# Reading substitutions in a nanobody against a GH25 lysozyme

The target is a GH25 family lysozyme from Lactococcus lactis.

Target sequence: VPSDFVFIKATEGTKYINPTWREQADQVTQANKLLGFYHFASTGNPIAEADFFISVVKDYIGKAVLVLDFEAGAINAWGNIGARQFLNRVKEKTGINPMIYMSAEVTR

Starting nanobody, numbered sequentially along the chain: QVQLVESGGGLVQAGGSLKVSCAASGRTSGFPAMAWFRQAPGKEREFVSGINNIGVARYADSVKGRFTISRDNTKNTVSLQMDSLKPEDTAVYYCAAIELPRSSGGGLGGKYYWGQGTQVTVSS

Modelled complex:
């Protein structure tokens, strides 16, 4: 079954940008599919990571679902408090409630 | 367990209108997207319309301008208002809820949960 909803990795940490994120986003938009972006959480400052994510995908605010990919090392470093800091910062800066993604092993 | 329950199907004359609705349960967090598909006798299931949790909607070309999808995130419900119905719109309409995919470098479709479907019949 073809997908009508596509999630694209945009950023990780405070410095990494997926080098093909814009080409991927353009292709999804041209195909008239639903679009989402995710930020892969690292072990840094949750607020700095949120600001970085927002700065990269700013042209798609209101057009794409925004997601925190919250796994392994970030869970250990941030805990629930750091994750909330990230999510609250995105909501504060964009007016959009982001979603959180955790692996099946973690989200049970 | 995720469950999707469709309602609102029925028989309507060509040119008429009908609204189908779908409620999703069994999950405390919402879905990033919900969608409607349809399957006519002897045909494959086809995409009709989808909507994400921030209200961005997409429509198949065959229904643009006639169908309107809407979503209530607080109730995890999605509705499809179908106007100017044609006999070729006759099908079983299926609600779908779409999970977030695993992280990768590329876009992958999420896991779909499906309802049992609701029959829409448009007579001439």
């Amino acid at each position: 079954v073809p997908s009508d909803f596509v999630f694209i990795k945009a950023t990780e940490g405070t410095k990494y940008i997926n080098p093909t994120w814009r080409e991927q986003a353009d292709q999804v938009t041209q195909a008239n599919k639903l679009l989402g972006f995710y930020h892969f959480a690292s072990t840094g400052n949750p607020i700095a990571e949120a600001d970085f994510f927002i700065s990269v995908v700013k042209d798609y605010i209101g057009k794409a679902v925004l997601v925190l990919d919250f796994e392994a090392g970030a869970i250990n470093a941030w805990g629930n408090i750091g994750a909330r800091q990230f999510l609250n910062r995105v909501k504060e800066k964009t007016g959009i409630n982001p979603m959180i993604y955790m692996s099946a092993e973690v989200t049970r | 367990q995720v469950q999707l329950v469709e309602s609102g199907g029925g028989l309507v004359q060509a040119g008429g209108s009908l609204k189908v609705s779908c409620a999703a349960s069994g999950r405390t967090s919402g879905f990033p997207a919900m969608a409607w598909f349809r399957q006519a006798p002897g045909k494959e299931r086809e995409f009709v319309s989808g909507i994400n949790n921030i209200g961005v909607a997409r429509y198949a070309d065959s229904v643009k301008g006639r169908f309107t999808i809407s979503r209530d995130n607080t109730k995890n419900t999605v509705s499809l208002q179908m106007d100017s119905l044609k006999p070729e719109d006759t099908a079983v309409y299926y609600c779908a809820a779409i999970e977030l995919p695993r992280s990768s470098g590329g876009g992958l479709g999420g896991k779909y949960y499906w309802g049992q479907g609701t029959q829409v019949t448009v007579s001439s």

All structures and binding effects here come from computation rather than measurement.

## 1. Y112L

Is predicted binding to the target preserved in the Y112L variant? No, predicted binding falls far below that of the starting design, which remains the baseline, the best design so far.

Tyr112, in the binder's CDR3, hydrogen-bonds to the backbone of target Asp4. Leucine's side chain cannot make that bond, which may explain the loss, though the variant cannot be placed reliably on the target.

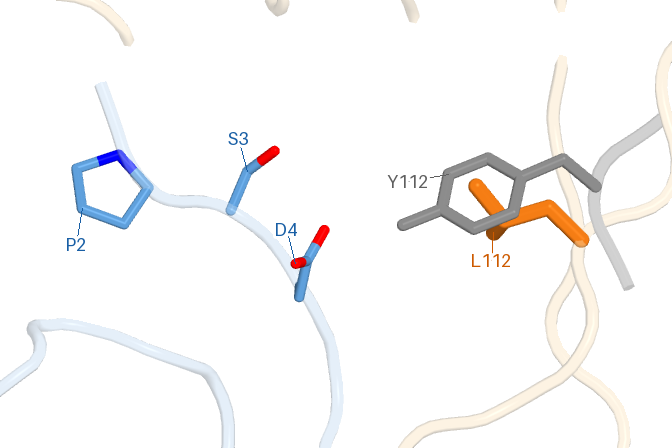
Y112L near target Pro2, Ser3 and Asp4, with the old side chain gray, the new one orange and target residues blue. Each close-up shows one of several predicted models, with close polar atoms joined by dashes; only those that persist from model to model count as bonds in the text.

## 2. N52T

Would the N52T variant be expected to bind less well than the baseline? No; it is predicted to bind better, and N52T is carried forward.

In CDR2, Asn52 rests against target Val65. Threonine keeps that contact and adds target Leu34. Its methyl group probably suits these two aliphatic side chains better than a polar amide does.

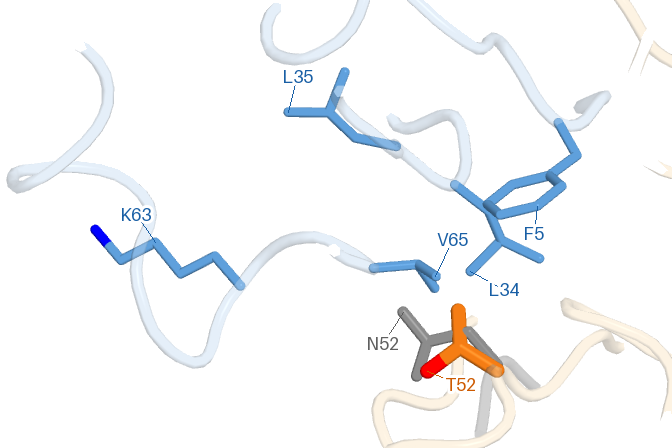
N52T beside target Leu34 and Val65.

## 3. G50R and L108Q

True or false: the G50R/L108Q variant is predicted to bind less tightly than the baseline. True, it is predicted to bind far less tightly, and is dropped.

Gly50 in CDR2 only grazes target Leu34, whereas arginine presses against it and forms a salt bridge with target Asp4. In CDR3, Leu108 lies against target Val6, which glutamine merely brushes. Lost hydrophobic contact or crowding at position 50 could outweigh the new salt bridge, but the two effects cannot be separated.

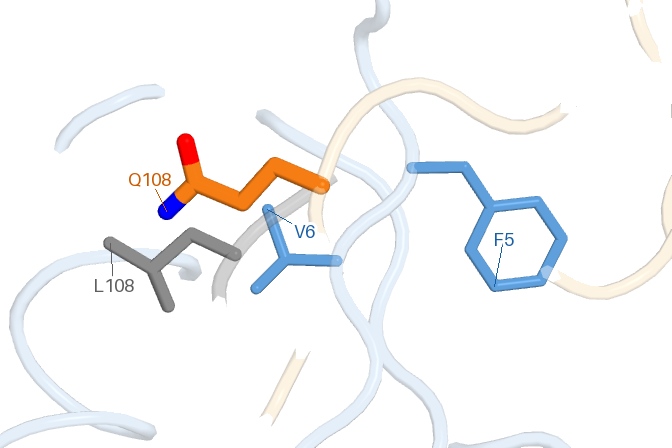
L108Q beside target Phe5 and Val6.

## 4. G50R and Y59F

Is computed binding better after G50R and Y59F, or not? It is not. Predicted binding is far worse, so the baseline stands.

These CDR2 positions start with only faint contacts, Gly50 with target Leu34 and Tyr59 with target Asn32. The variant yields no dependable bound structure. Two large losses now share G50R, which casts suspicion on the bulky arginine without isolating it.

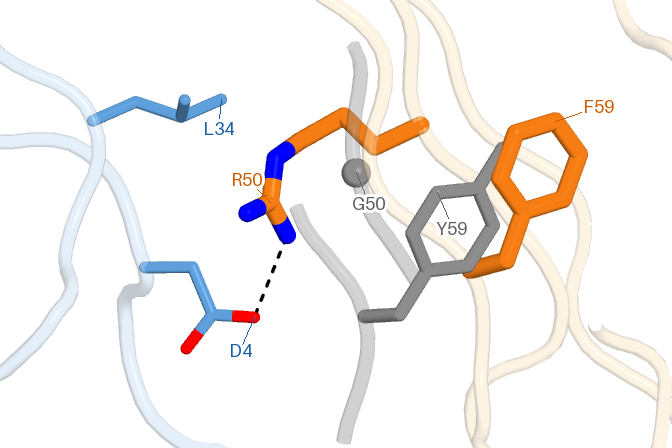
G50R and Y59F with target Asp4 and Leu34.

## 5. L100P and P101G

Are L100P and P101G together expected to make the binder stick better to the target? Yes, they improve predicted binding, and both join the baseline.

In CDR3, Pro100 keeps leucine's contacts with target Phe7, Val67 and Tyr101, while Gly101 gives up proline's contact with Phe7. Binder Arg102 gains salt bridges to target Asp69 and Glu71, and binder Pro32 trades target Phe7 for Val65. Moving the rigid proline and following it with flexible glycine may help the loop present its arginine to the acidic pair.

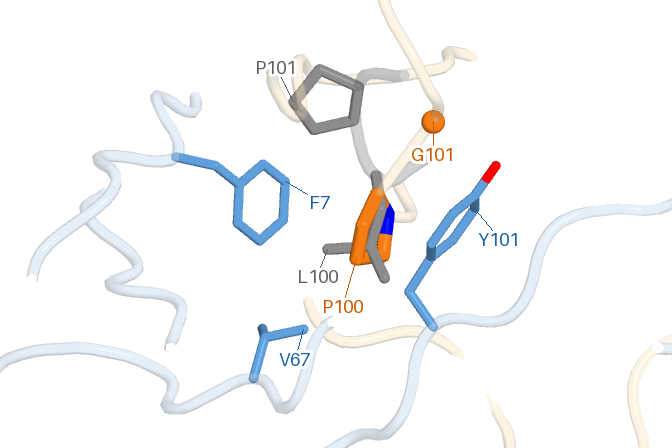
L100P and P101G with target Phe7, Val67 and Tyr101.

## 6. P32A and G110P

Relative to the baseline, is the P32A/G110P variant modelled as a tighter or a looser binder? Tighter, by prediction, and it becomes the new baseline.

Gly110 in CDR3 hardly reaches target Phe5 and Phe7, but proline sits against both rings. In CDR1, Ala32 keeps target Phe5 and Met99 and exchanges Val65 for Phe7. CDR2 gains contacts with target Val65, Lys63 and Ile96, while binder Phe37 loses target Pro2 and binder Pro100 loses target Tyr101. Better coverage of the aromatic pair is a plausible cause, though neither substitution can be credited alone.

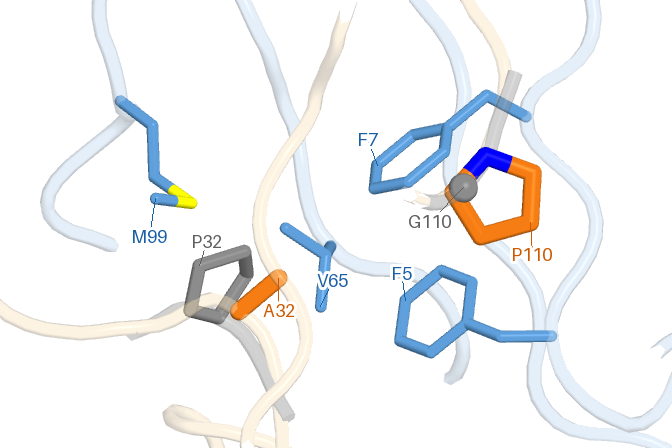
P32A and G110P with target Phe5, Phe7, Val65 and Met99.

## 7. L108M

Is modelled binding preserved in the L108M variant? Yes, predicted binding is essentially preserved, and with no gain the baseline keeps leucine.

Binder Leu108 now lies against target Tyr38, Asp69 and Tyr101, with a hydrogen bond from its backbone to Tyr38. Methionine retains all of these and also reaches target Phe7 and Val67. The extra reach apparently adds little to what leucine supplies.

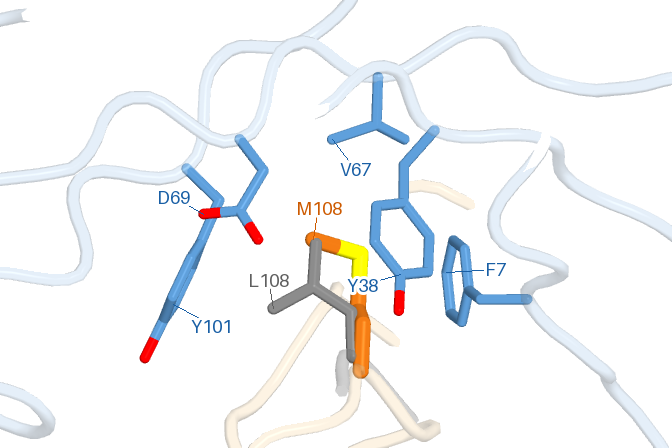
L108M among target Phe7, Tyr38, Val67, Asp69 and Tyr101.

## 8. A32F

Would the A32F variant be expected to bind less well than the baseline? No, comparable binding is predicted, and Ala32 stays.

Phenylalanine in CDR1 keeps alanine's contacts with target Phe5, Phe7 and Met99 and extends to Leu34, Leu35 and Val65. This hydrophobic patch seems to have room for a ring without rewarding it.

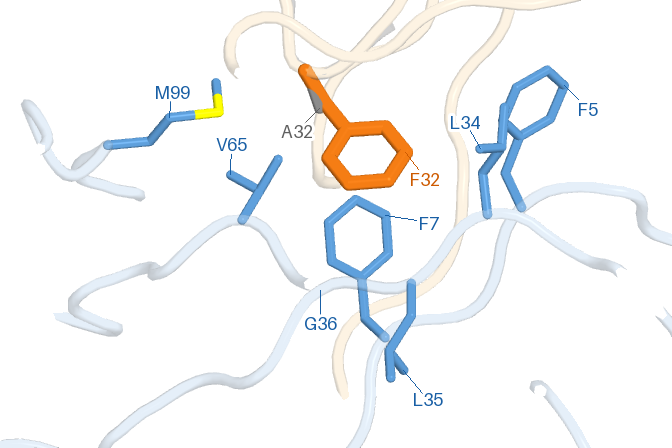
A32F among target Phe5, Phe7, Leu34, Leu35, Val65 and Met99.

## 9. I51V and N53G

True or false: the I51V/N53G variant is predicted to bind less tightly than the baseline. False; computed binding is roughly equal, and the baseline is unchanged.

At CDR2 position 51, either residue only skims target Leu34. Glycine removes Asn53's contact with target Val65, and neighboring binder Ile54 loses target Ile96. Those contacts appear dispensable.

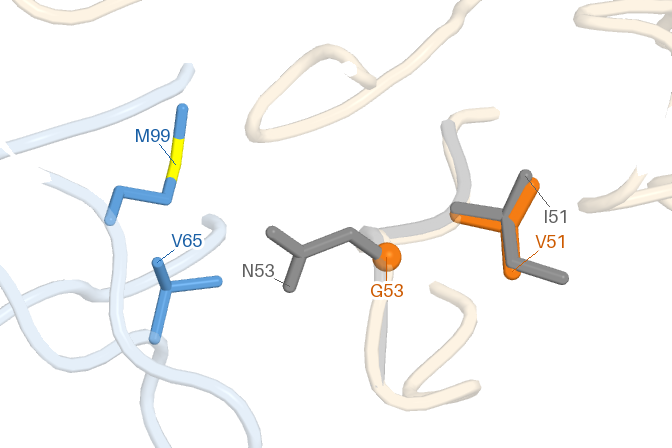
I51V and N53G with target Val65 and Met99.

## 10. G101Y and P110A

Is computed binding better after G101Y and P110A, or not? Not better; the prediction is about the same, and neither is kept.

Like glycine, tyrosine at binder position 101 scarcely meets the target's own Tyr101. Ala110 holds target Phe7 but releases Phe5. Elsewhere in CDR3, Pro100 loses target Val67, while the Arg102 backbone gains a hydrogen bond to target Tyr101. These changes may offset one another.

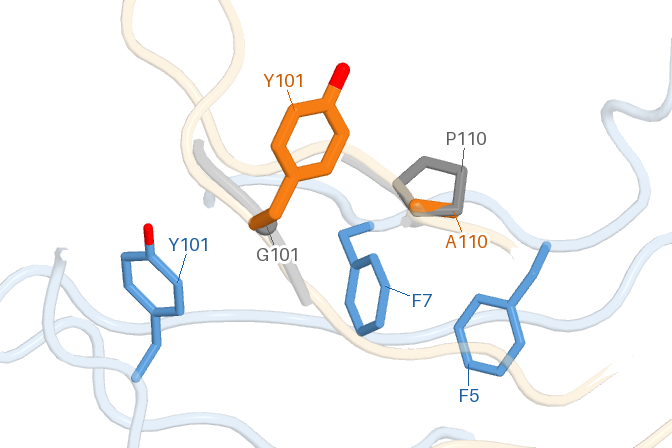
G101Y and P110A with target Phe5, Phe7 and Tyr101.

## 11. P110S

Is P110S expected to make the binder stick better? No, modelled binding stays roughly where it was, so Pro110 remains.

Serine replaces proline's packing against target Phe5 and Phe7 with a hydrogen bond to the Phe5 backbone, and binder Thr52 picks up contact with Phe5. A small polar residue may thus compensate for lost packing, and proline does not appear essential here.

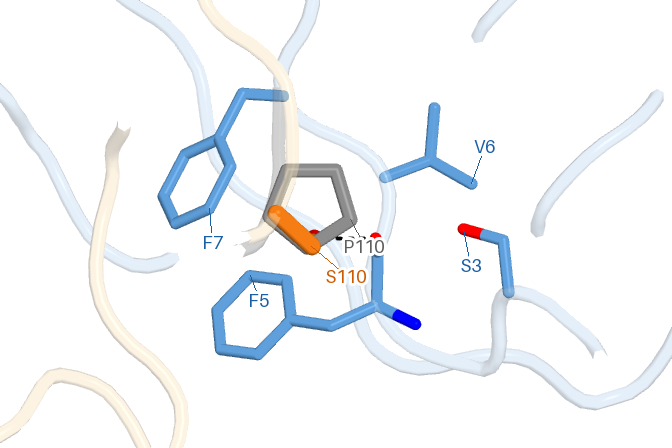
P110S beside target Ser3, Phe5, Val6 and Phe7.

## 12. F31L

Relative to the baseline, is the F31L variant modelled as a tighter or a looser binder? Neither; predicted affinity about matches the baseline, which is retained.

Both side chains at this CDR1 position make only glancing contact with target Met99, suggesting a peripheral role. Binder Asn53 and Ile54 lose target Val65 and Lys63, respectively, at no evident cost.

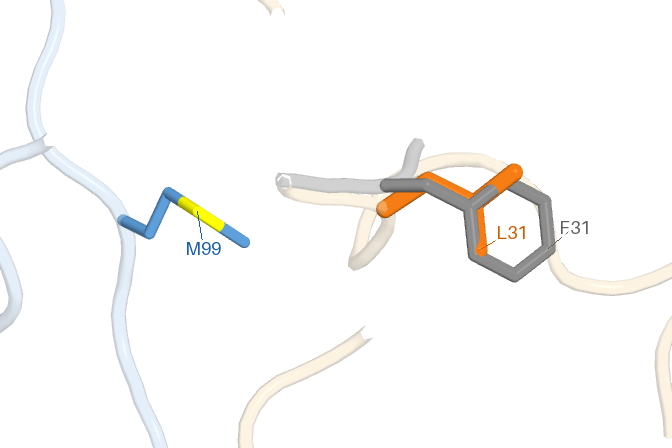
F31L near target Met99.

## 13. G50I and G109M

Is modelled binding preserved in the G50I/G109M variant? No, it is predicted to be reduced, and both substitutions are dropped.

Isoleucine at CDR2 position 50 meets target Ser3 and Leu34, where glycine made little contact. CDR3 position 109 only grazes target Phe7 before and after. Binder Val56 loses target Lys63, and the Tyr59 backbone loses its hydrogen bond to target Asn32, although other hydrogen bonds form. A side chain at position 50 may displace CDR2, but losing glycine's flexibility at 109 could also matter.

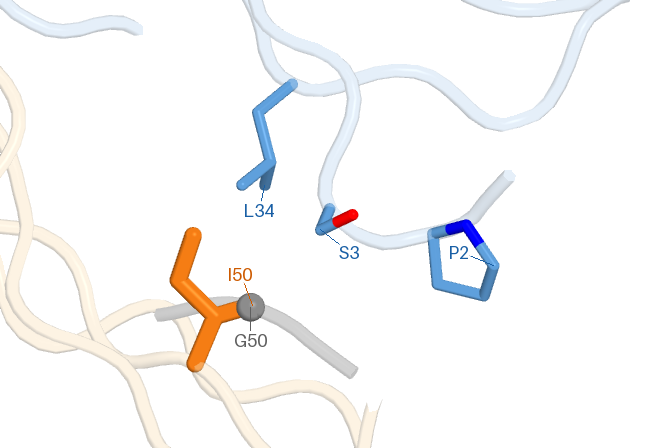
G50I beside target Pro2, Ser3 and Leu34.

## 14. T52H and G109F

Would the T52H/G109F variant be expected to bind less well than the baseline? Yes, its predicted binding is much weaker, so the baseline holds.

His52 keeps threonine's contacts with target Leu34 and Val65 and adds Phe5, while Phe109, like glycine, hardly engages target Phe7. Binder Asn53 loses target Val65, but that loss is tolerated in other variants, so the contacts do not explain the drop. Strain from either larger residue is possible.

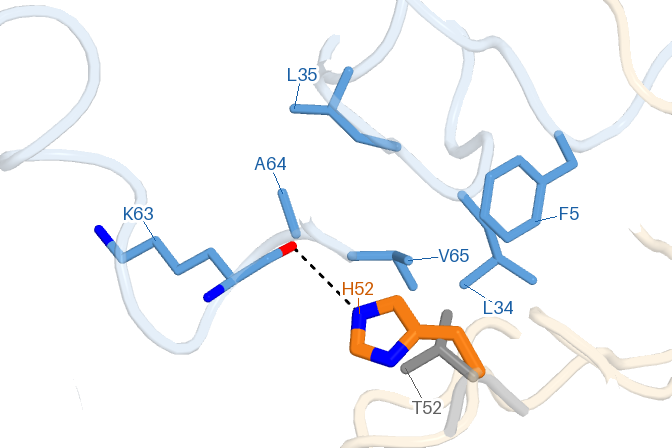
T52H among target Phe5, Leu34 and Val65.

## 15. I98H and Y112K

True or false: the I98H/Y112K variant is predicted to bind less tightly than the baseline. False; predicted binding is roughly equal, and the pair is not adopted.

In CDR3, His98 preserves isoleucine's contact with target Phe5 and adds a hydrogen bond to target Asp4. Lys112 replaces tyrosine's bond to the Asp4 backbone with a salt bridge to its side chain. Set beside Y112L, this suggests that a polar link to Asp4 matters more than tyrosine itself, though His98 may be compensating.

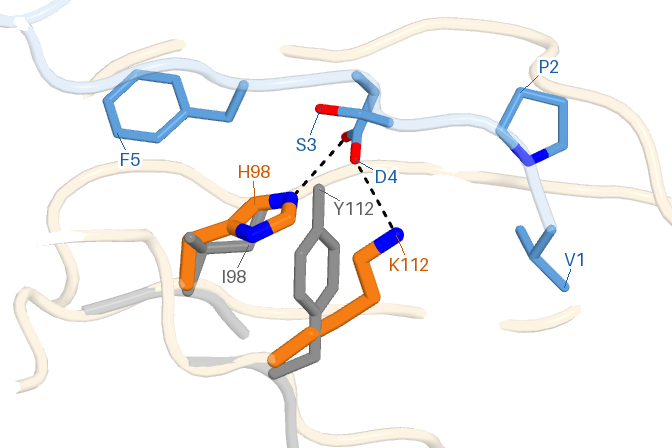
I98H and Y112K along target Val1 to Phe5.

## 16. L108V

Is predicted binding better after L108V, or not? Not better; it is computed to be about unchanged, and Leu108 stays.

Valine keeps the backbone hydrogen bond to target Tyr38 and the packing against Tyr38, Asp69 and Tyr101, and adds Phe7. Among other shifts, binder Arg102 loses its salt bridge to Asp69 but hydrogen-bonds to target Tyr101. Leucine, methionine and valine perform alike, perhaps because all are hydrophobic and allow the same backbone bond.

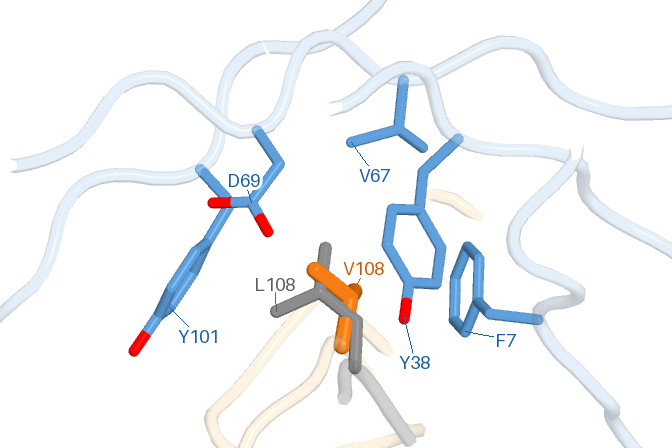
L108V among target Phe7, Tyr38, Asp69 and Tyr101.

## 17. G101R

Is G101R predicted to make the binder stick better? No, expected binding stays roughly level, and the baseline keeps glycine.

Arginine, like glycine, only brushes target Tyr101, although the backbone of binder Arg102 gains a hydrogen bond to that residue. With tyrosine also tolerated, the side chain at this CDR3 position seems to contribute little.

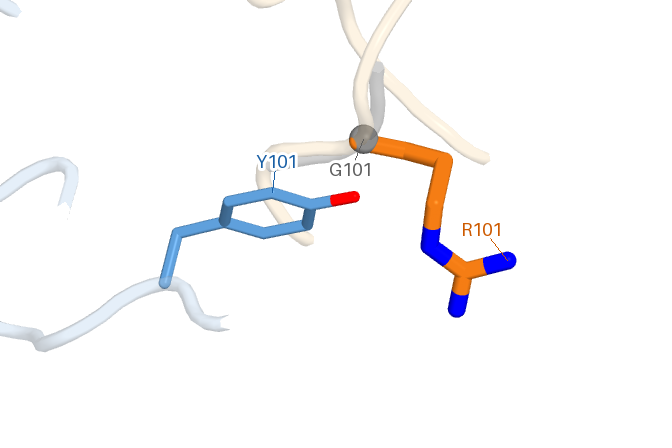
G101R near target Tyr101.

## 18. P100L and P110V

Relative to the baseline, is the P100L/P110V variant modelled as a tighter or a looser binder? Looser, by prediction, and it is set aside.

Leu100 keeps proline's contacts with target Phe7, Val67 and Met99 and adds Tyr101, while Val110 still covers target Phe5 and Phe7. CDR2 gains some contacts and loses others, so contacts offer no clear explanation. Removing both prolines may leave CDR3 less well held in its binding shape.

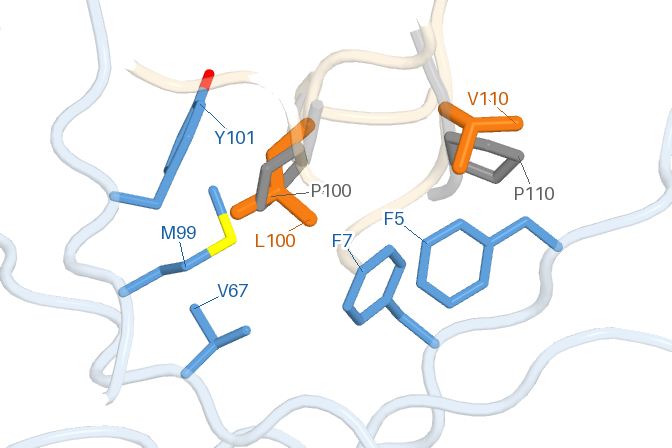
P100L and P110V with target Phe5, Phe7, Val67, Met99 and Tyr101.

## The resulting design and what the target wants

The best design is variant 6, which carries P32A, N52T, L100P, P101G and G110P. It is predicted to bind far better than the starting nanobody, with a confidently modelled interface.

Final sequence: QVQLVESGGGLVQAGGSLKVSCAASGRTSGFAAMAWFRQAPGKEREFVSGITNIGVARYADSVKGRFTISRDNTKNTVSLQMDSLKPEDTAVYYCAAIEPGRSSGGGLGPKYYWGQGTQVTVSS

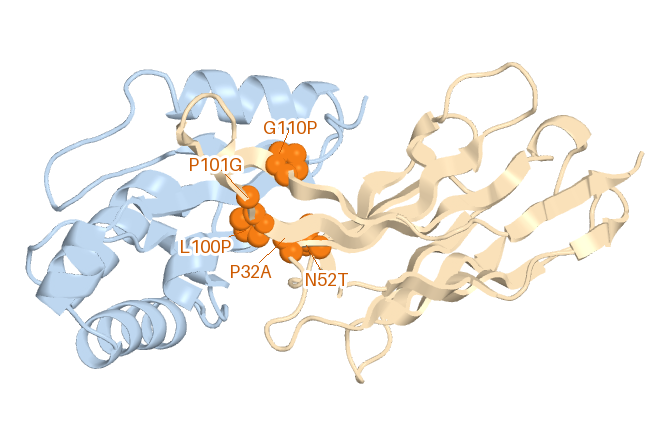
The whole final complex, with the target pale blue, the binder pale orange and side chains that differ from the start as orange spheres.

The predictions favor compact, largely nonpolar side chains over the target's hydrophobic strands. Binder Ala32, Ala33, Ile98, Pro100 and Pro110 together cover target Phe5, Phe7, Val67 and Met99, while Thr52 fits against target Leu34 and Val65 and Ile54 meets the adjoining loop.

Around that patch they favor polar partners: binder Arg102 for target Asp69 and Glu71, a hydrophobic residue at 108 whose backbone bonds to target Tyr38, and a side chain at 112 able to bond with target Asp4. Binder positions 31, 32, 101 and 108 tolerate some variety, as does 110 among small residues, but extra contacts alone bring no reliable predicted gain.

The clearest thing to avoid is leucine at 112. The predictions also disfavor bulky replacements for Gly50 or Gly109, histidine at 52 and the loss of both CDR3 prolines, although these warnings all rest on paired substitutions.